# Fitting a nanobody to an arginine-rich face of thioredoxin

How do you make a protein stick to a surface where long, positively charged arginines surround small nonpolar patches? Arginines are flexible and well hydrated, and a binder has to replace the water it strips from them while also fitting against the alanine, valine and proline nearby. That is the problem at this site on a thioredoxin from Gammaproteobacteria, and the binder is a nanobody (VHH). All structures and binding outcomes here come from computation, not measurement.

Target sequence: MAFARDAVAVEPEAASIAASEGWLLLEFGAPWCGHCIAAQPALQALADGQALAHVKVEDGKGRPLGRAFRVTLWPTVVLLHDGQERARVVRPRDSDDLGPLLAALARG

Starting nanobody: EVQLVESGGGVVQPGGSLRLSCVASRIDVSDHQMAWYRQTPGNQRDWLATITIGGNELYADSVKGRFTVSRDNAKNTVYLQMNSLRPEDTALYYCRDDNYGYWGQGTLVTVSS

In silico complex, binder last:
Amino acid sequence: MAFARDAVAVEPEAASIAASEGWLLLEFGAPWCGHCIAAQPALQALADGQALAHVKVEDGKGRPLGRAFRVTLWPTVVLLHDGQERARVVRPRDSDDLGPLLAALARG
Amino acid sequence: EVQLVESGGGVVQPGGSLRLSCVASRIDVSDHQMAWYRQTPGNQRDWLATITIGGNELYADSVKGRFTVSRDNAKNTVYLQMNSLRPEDTALYYCRDDNYGYWGQGTLVTVSS
């Protein structure tokens, strides 16, 4: 259960995210977004290297999950454990920008 | 627009301490993930410390045990307490709002005898 290439067809309910178990890498963005495209290699390396569940969600006007997570820029990548936000990164350019996520993972 | 203003930088001897402040406007620091970075000439900004929305503190290995991030919600301010400073800590230090992607202007810290 590793790197997700495509956004989910149906946006998850916030309650479903809150009920999730284990580590979850929740990514908000859009397929045409340049910053999102640029972040994909680093996000893939993280998700695959840590065997993280990864859910990619398209964000935009009228999309409640992005609003619930206070997403303002794309991509916003949120690391959750048992449904609770442990850290986030915004517009990571490469693996060097994922430090907060790695630190949160190491802390358990 | 969000504005972040860092202060508290200066010249300090090795082994000394400084406390940096980041005063925010147009956001509530208690509702955002806030972070500290530093930059030396010719290099990318290095992540140092993060205080999450839930109040968790995260640190890069290079500063763990020496630096402490905190916030004062009443003053809408994030702090970086820097102890046991070394010459390699010399850098321009930046505060960042991770939710909005905004950076402050930076405050210079020089560790020199």

Numbering runs sequentially along each chain rather than following an antibody scheme. Every swap is in the binder, and each round is compared with the template, meaning the best design so far.

At the start, the binder's CDR1 loop touches target Arg70 through Asp31, while its Gln33 lies against a strand at target Ala87 and Arg88. Framework Trp47 and CDR2 Leu58 cover a target helix running from Gly99 to Ala104. CDR3 hydrogen bonds to target Thr72 and Val90.

## 1. Asn56 to Pro, Arg96 to Ile, Tyr100 to Ala

This trio ranks lower than the starting design. In the template, Asn56 of CDR2 grazes target Arg86 and Arg107. In CDR3, Arg96 hydrogen bonds to the backbone of target Val90, and Tyr100 rests on target Thr72.

The variant has no reliable pose, so its contacts cannot be read. Isoleucine lacks arginine's hydrogen-bonding group, alanine removes a ring and proline constrains the loop. Any of these could be responsible.

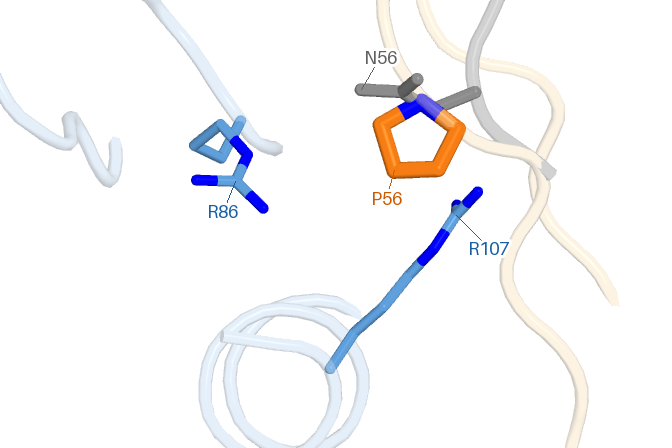
Asn56 to Pro, overlaid on the earlier pose, with the old side chain gray, the new one orange, and target Arg86 and Arg107 blue. Dashes in these pictures mark polar contacts in a single prediction; the discussion ignores those that don't recur across predictions.

## 2. His32 to Asp, Asn56 to Met

The calculation strongly favors this pair. His32 in CDR1 only brushes target Arg70, whereas Asp32 forms a salt bridge with it. Met56 turns the glancing contact of Asn56 into packing against target Arg86 and Arg107.

These are two ways to engage an arginine: pair its charge with a carboxylate, or lay a flexible nonpolar chain alongside it. Either may explain the gain, and both swaps enter the template.

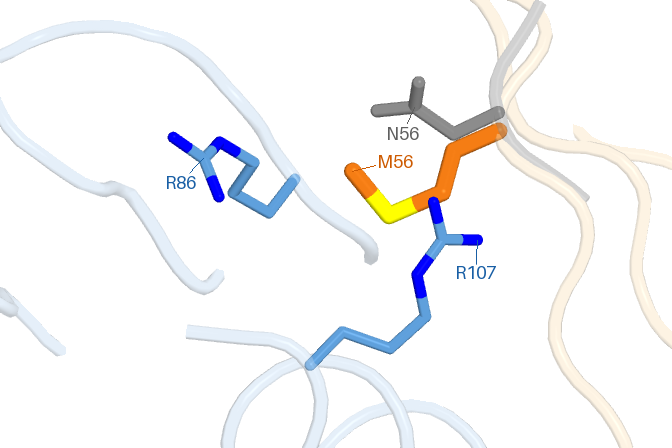
Asn56 to Met beside target Arg86 and Arg107.

## 3. Asp32 to Trp, Asp98 to Gly, Tyr100 to Arg

Together these swaps are predicted to be very harmful, and the model cannot place the binder with confidence. They remove the acid that pairs with target Arg70, a second acid in CDR3 near target Arg88 and Val90, and the ring on target Thr72.

Losing two negative charges and adding a positive one plausibly suits this basic surface poorly, though tryptophan's bulk or glycine's flexibility could also matter. The template stays as it is.

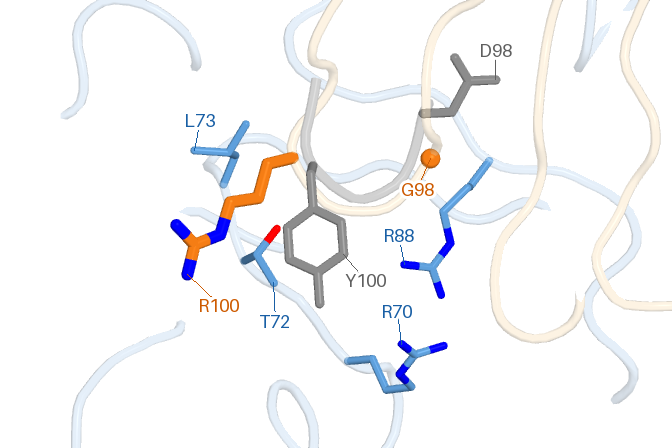
Tyr100 to Arg and Asp98 to Gly, overlaid on the earlier pose near target Arg70, Thr72, Leu73 and Arg88.

## 4. Met56 to Asp, Tyr100 to His

The variant ranks higher. Asp56 gives up methionine's packing on target Arg86, but keeps contact with target Arg107 and adds a salt bridge to it. His100 sits on target Thr72, as tyrosine does.

The new charge pair is the most visible explanation, although neither swap is tested alone. Both are carried forward.

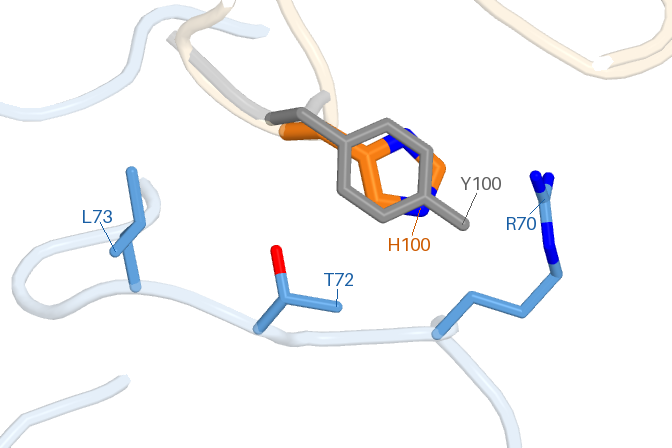
Tyr100 to His with target Arg70, Thr72 and Leu73.

## 5. Gln33 to Thr, Leu58 to Glu

This combination is heavily disfavored and yields no dependable complex. In the template, Gln33 lies on target Ala87 and Arg88 and hydrogen bonds to the latter's backbone. Leu58 covers target Pro100, Ala103 and Ala104.

Threonine may be too short to reach the strand, and glutamate would bring a charge onto a nonpolar patch with nothing to replace its water. The two possible costs cannot be separated.

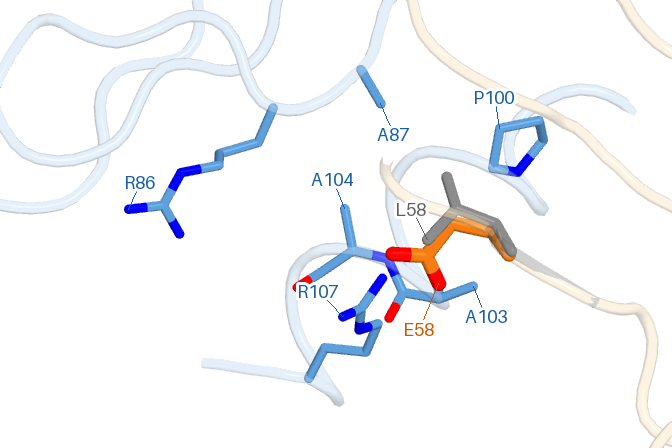
Leu58 to Glu, overlaid on the earlier pose among target Pro100, Ala103, Ala104 and Arg107.

## 6. Gly101 to Val

This single swap is predicted to be helpful. Gly101 in CDR3 has no side chain and hardly meets target Leu73, while valine packs against both Leu73 and target Val90.

Filling space between two nonpolar residues is the likely benefit, and it comes despite the loss of a backbone hydrogen bond between binder Asp31 and target Arg70. Val101 joins the template.

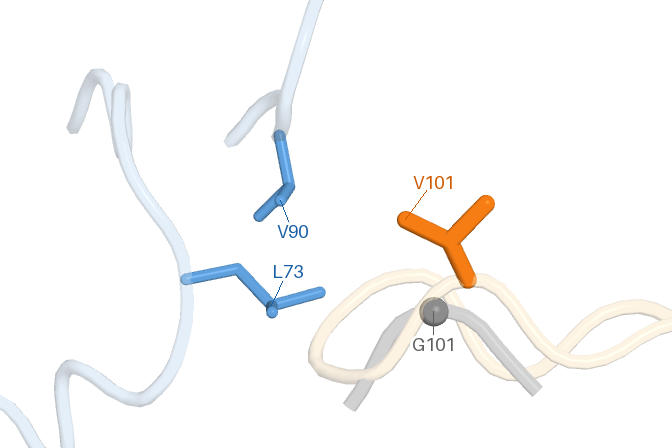
Gly101 to Val next to target Leu73 and Val90.

## 7. Leu58 to Tyr, His100 to Thr

The pair ranks far lower, with no trustworthy pose. Leu58 normally fits against target Pro100, Ala103 and Ala104, and His100 against target Thr72.

A long, rigid tyrosine may crowd the helix, while threonine offers less surface than the ring it replaces. Either could be the problem, and neither is kept.

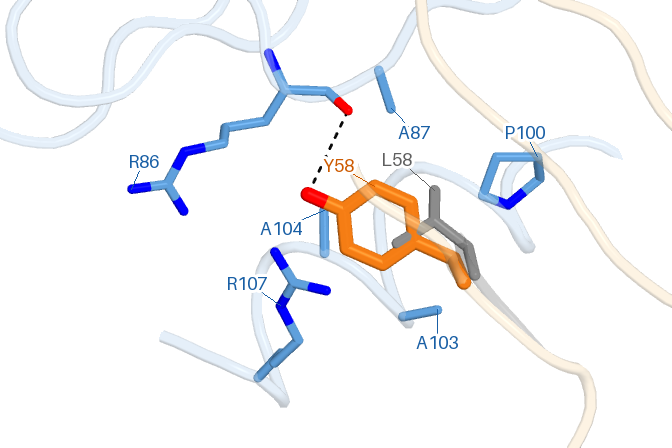
Leu58 to Tyr facing target Pro100, Ala103, Ala104 and Arg107.

## 8. Asp32 to Ser, Gln33 to Ala

Shrinking these CDR1 neighbors is predicted to be very harmful. By now Asp32 only skims target Arg70, so its earlier salt bridge is not a fixed feature of the models. Gln33 still contacts target Ala87 and Arg88 and bonds to the backbone there.

The variant's placement is uncertain. Alanine cannot reproduce glutamine's reach or hydrogen bonding, which makes it the more obvious suspect, but the lost negative charge may count too.

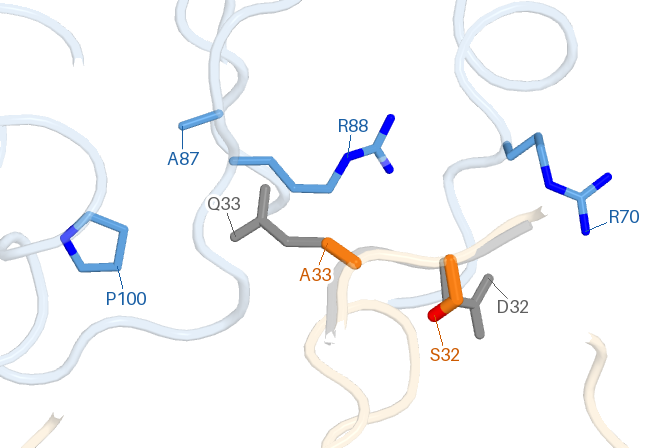
Gln33 to Ala and Asp32 to Ser, overlaid on the earlier pose near target Arg70, Ala87 and Arg88.

## 9. Asn99 to Val

The calculation disfavors this CDR3 swap. Valine keeps the hydrogen bond to target Thr72, which uses the binder's backbone and so needs no particular side chain. Elsewhere, binder Asp31 regains its bond to target Arg70, but binder His100 loses its packing on target Thr72.

The cost may lie in that disturbed neighbor, though such a trade of contacts does not clearly explain the result. The template keeps Asn99.

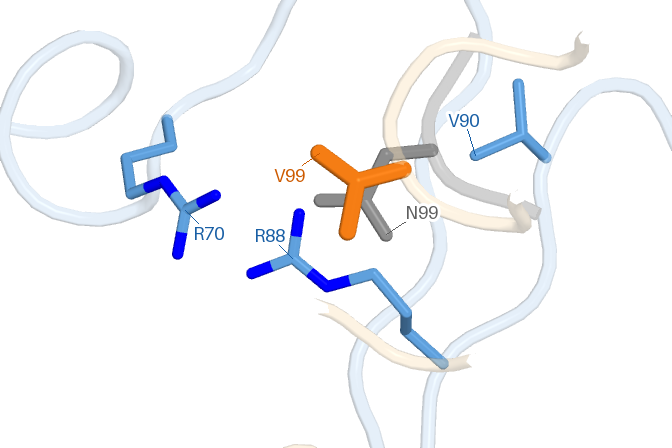
Asn99 to Val among target Arg70, Arg88 and Val90.

## 10. Val101 to Glu

Glutamate here ranks far lower, and the binder no longer has a convincing placement. The valine it replaces sits against target Leu73 and Val90, neither of which has a side chain able to pair with a carboxylate.

With valine ahead of both glycine and glutamate, this spot appears to reward nonpolar packing. An arginine-rich target does not welcome acids everywhere.

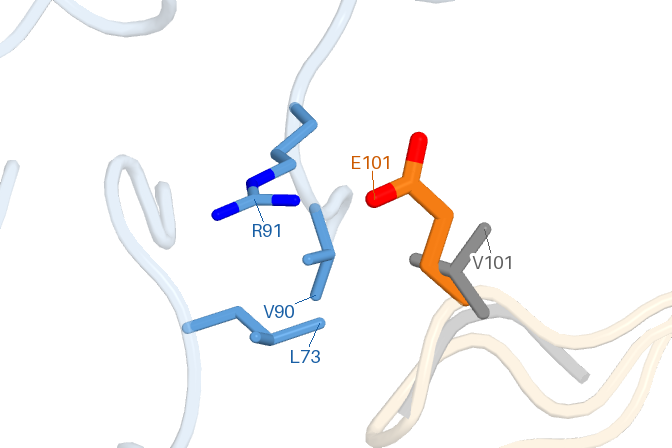
Val101 to Glu near target Leu73, Val90 and Arg91.

## 11. Thr52 to Arg, Glu57 to Gln

These CDR2 swaps are strongly disfavored. Both original residues make only marginal contact, Thr52 with target Arg86 and Ala87, and Glu57 with target Arg107.

No reliable complex emerges, and the old contacts explain little. Electrostatics is a reasonable guess, since the swaps add a large cation and remove an anion beside target arginines.

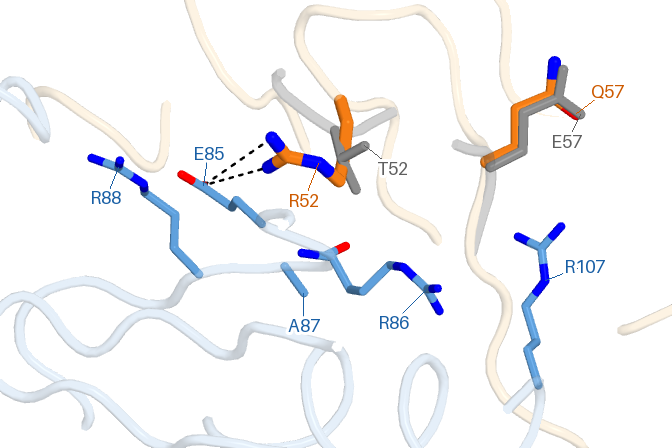
Thr52 to Arg and Glu57 to Gln near target Arg86, Ala87 and Arg107.

## 12. Ile53 to Trp, Leu58 to Tyr

The two aromatics are predicted to be very harmful, leaving the pose in doubt. Ile53 in CDR2 just reaches target Glu85 and Arg88, while Leu58 covers the nonpolar helix patch.

Tyr58 has now appeared in two much lower-ranked variants, which suggests a poor fit. It has a companion swap each time, however, and Trp53 could be too bulky in its own right.

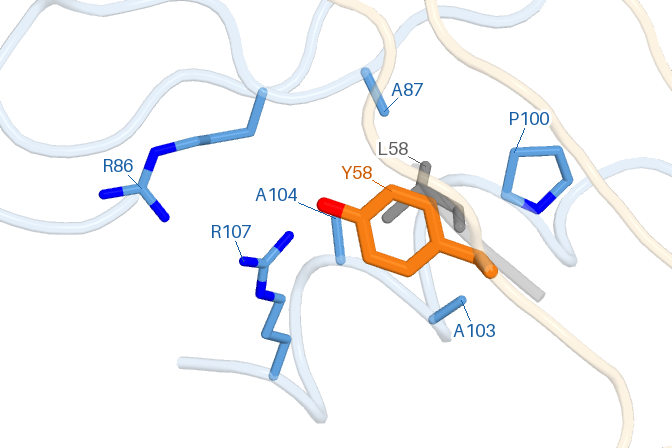
Leu58 to Tyr over target Pro100, Ala103 and Ala104, with Arg86 and Arg107 nearby.

## 13. Asp56 to Pro, Arg96 to Glu

This variant falls far below the template in rank. Asp56 at this stage forms salt bridges with both target Arg86 and Arg107, whereas Arg96 is only loosely in touch with target Val90.

There is no credible new pose to inspect. Proline would forfeit both charge pairs and restrict CDR2, a plausible cause, but the charge reversal at binder position 96 may contribute.

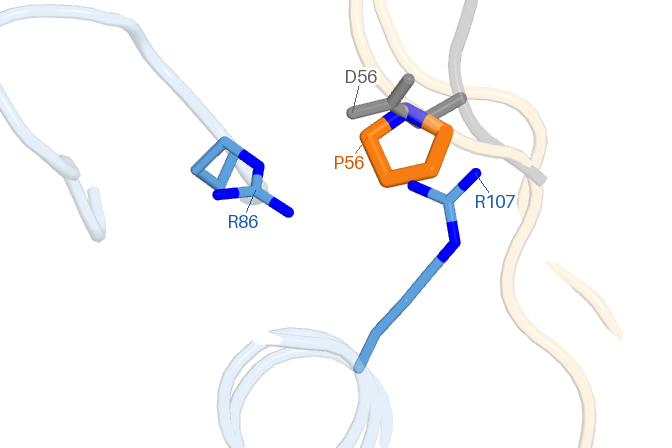
Asp56 to Pro, overlaid on the earlier pose beside target Arg86 and Arg107.

## 14. Asp32 to Gly, Asp98 to Arg

The calculation comes down heavily against this pair and finds no settled pose. Asp32 has only faint contact with target Arg70, and Asp98 with target Val90, so little direct contact is at stake.

As in round 3, two acids disappear and an arginine arrives. The aspartates may help through longer-range attraction or by holding their loops in shape.

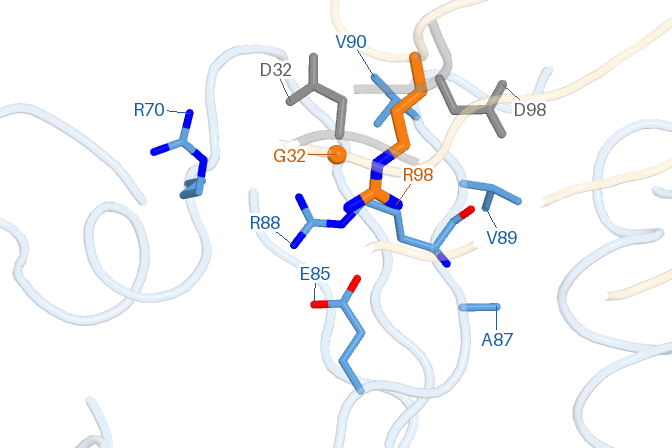
Asp98 to Arg and Asp32 to Gly, overlaid on the earlier pose near target Arg70, Arg88 and Val90.

## 15. Gln33 to Leu

On its own, this swap is predicted to be very harmful. Leucine is close to glutamine in size and might cover target Ala87 and Arg88, but its side chain cannot hydrogen bond to the Arg88 backbone. The complex becomes too uncertain to read.

Here position 33 is finally isolated. Along with the threonine and alanine variants, the result suggests that it needs both reach and a polar tip.

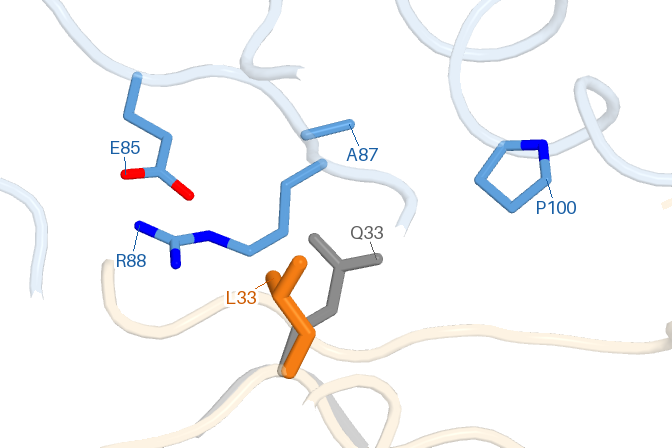
Gln33 to Leu near target Glu85, Ala87, Arg88 and Pro100.

## 16. Asp98 to Phe

Phenylalanine ranks much lower. Where Asp98 scarcely touches target Val90, the new ring packs on target Arg88, but binder His100 loses its contact with target Thr72.

An added contact is therefore no guarantee of better predicted binding. The ring may distort CDR3, or the missing charge may matter, which would also fit the glycine and arginine variants at this position.

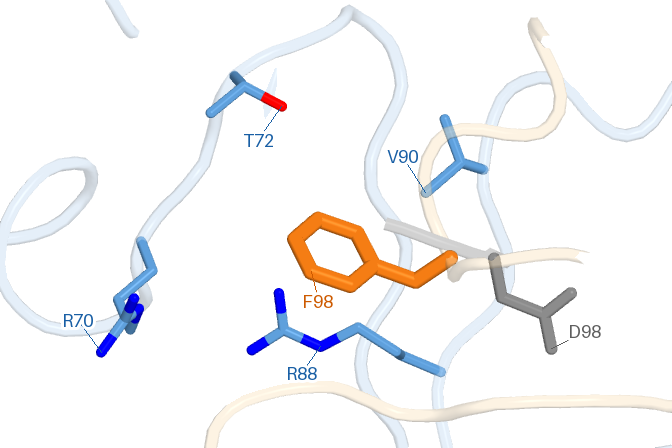
Asp98 to Phe among target Arg70, Thr72, Arg88 and Val90.

## 17. Ile53 to Met, Asn99 to Val, His100 to Tyr

These three swaps are favored by the calculation. Met53 packs on target Glu85, which isoleucine only grazes. Val99 keeps the backbone bond to target Thr72 and now lies against target Arg70 and Arg88, while the restored Tyr100 maintains packing on target Thr72.

Elsewhere, binder Asp31 recovers its backbone bond to target Arg70, framework Gln44 hydrogen bonds to target Arg93, and binder Leu58 extends its contact to target Arg107. Binder Trp47 loses touch with target Ala103.

Val99 ranks lower alone in round 9, so either its new companions accommodate it or they outweigh its cost. No single swap can take the credit, and all three are kept.

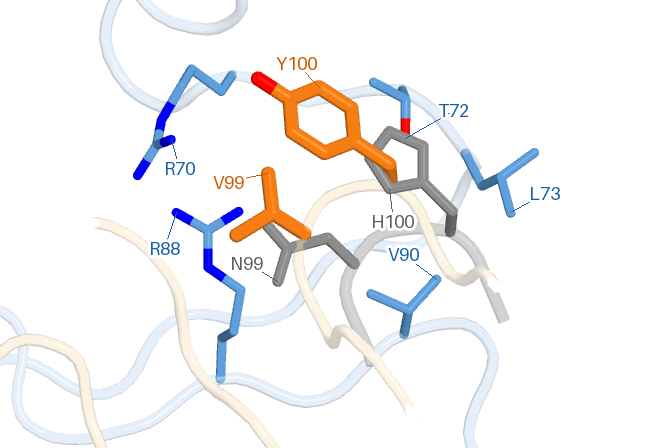
Asn99 to Val and His100 to Tyr with target Arg70, Thr72, Leu73, Arg88 and Val90.

## What this target wants from a binder

The round 17 design is the best overall. It ranks far higher than the start and has a confidently predicted interface. Its net swaps are His32 to Asp, Ile53 to Met, Asn56 to Asp, Asn99 to Val and Gly101 to Val.

Final nanobody: EVQLVESGGGVVQPGGSLRLSCVASRIDVSDDQMAWYRQTPGNQRDWLATITMGGDELYADSVKGRFTVSRDNAKNTVYLQMNSLRPEDTALYYCRDDVYVYWGQGTLVTVSS

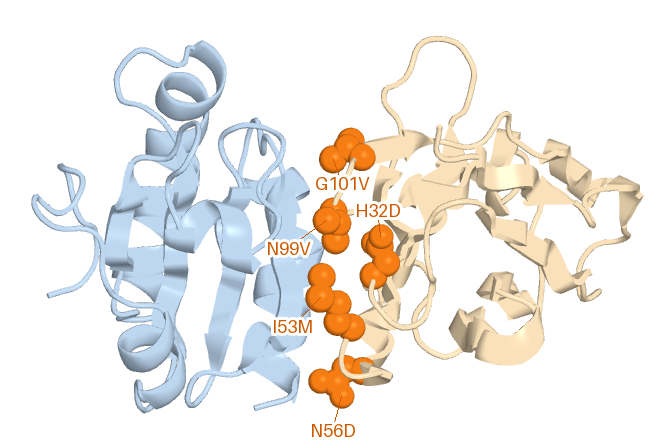
The whole final complex, with the target pale blue, the binder pale orange and side chains that differ from the start shown as orange spheres.

The predictions favor matching each part of this surface separately. Near the arginines they favor acids, most visibly binder Asp56 between target Arg86 and Arg107. Binder Asp98, and probably Asp32, are worth keeping even where direct contact is faint. Along the strand they favor binder Gln33, whose amide can reach the backbone of target Arg88.

On the nonpolar patches they favor moderately sized aliphatic side chains: binder Val101 against target Leu73 and Val90, and binder Leu58 on the helix, beside framework Trp47. Every template also has a ring at binder position 100, resting on target Thr72. Binder Met53 and Val99 add packing, but are supported only in combination with Tyr100.

The clearest things to avoid, each disfavored as a single swap, are an acid at binder position 101, leucine in place of Gln33 and phenylalanine in place of Asp98. With less certainty, since these come only in combinations, the predictions also argue against added arginines, proline at binder position 56, and charged or bulky replacements for binder Leu58.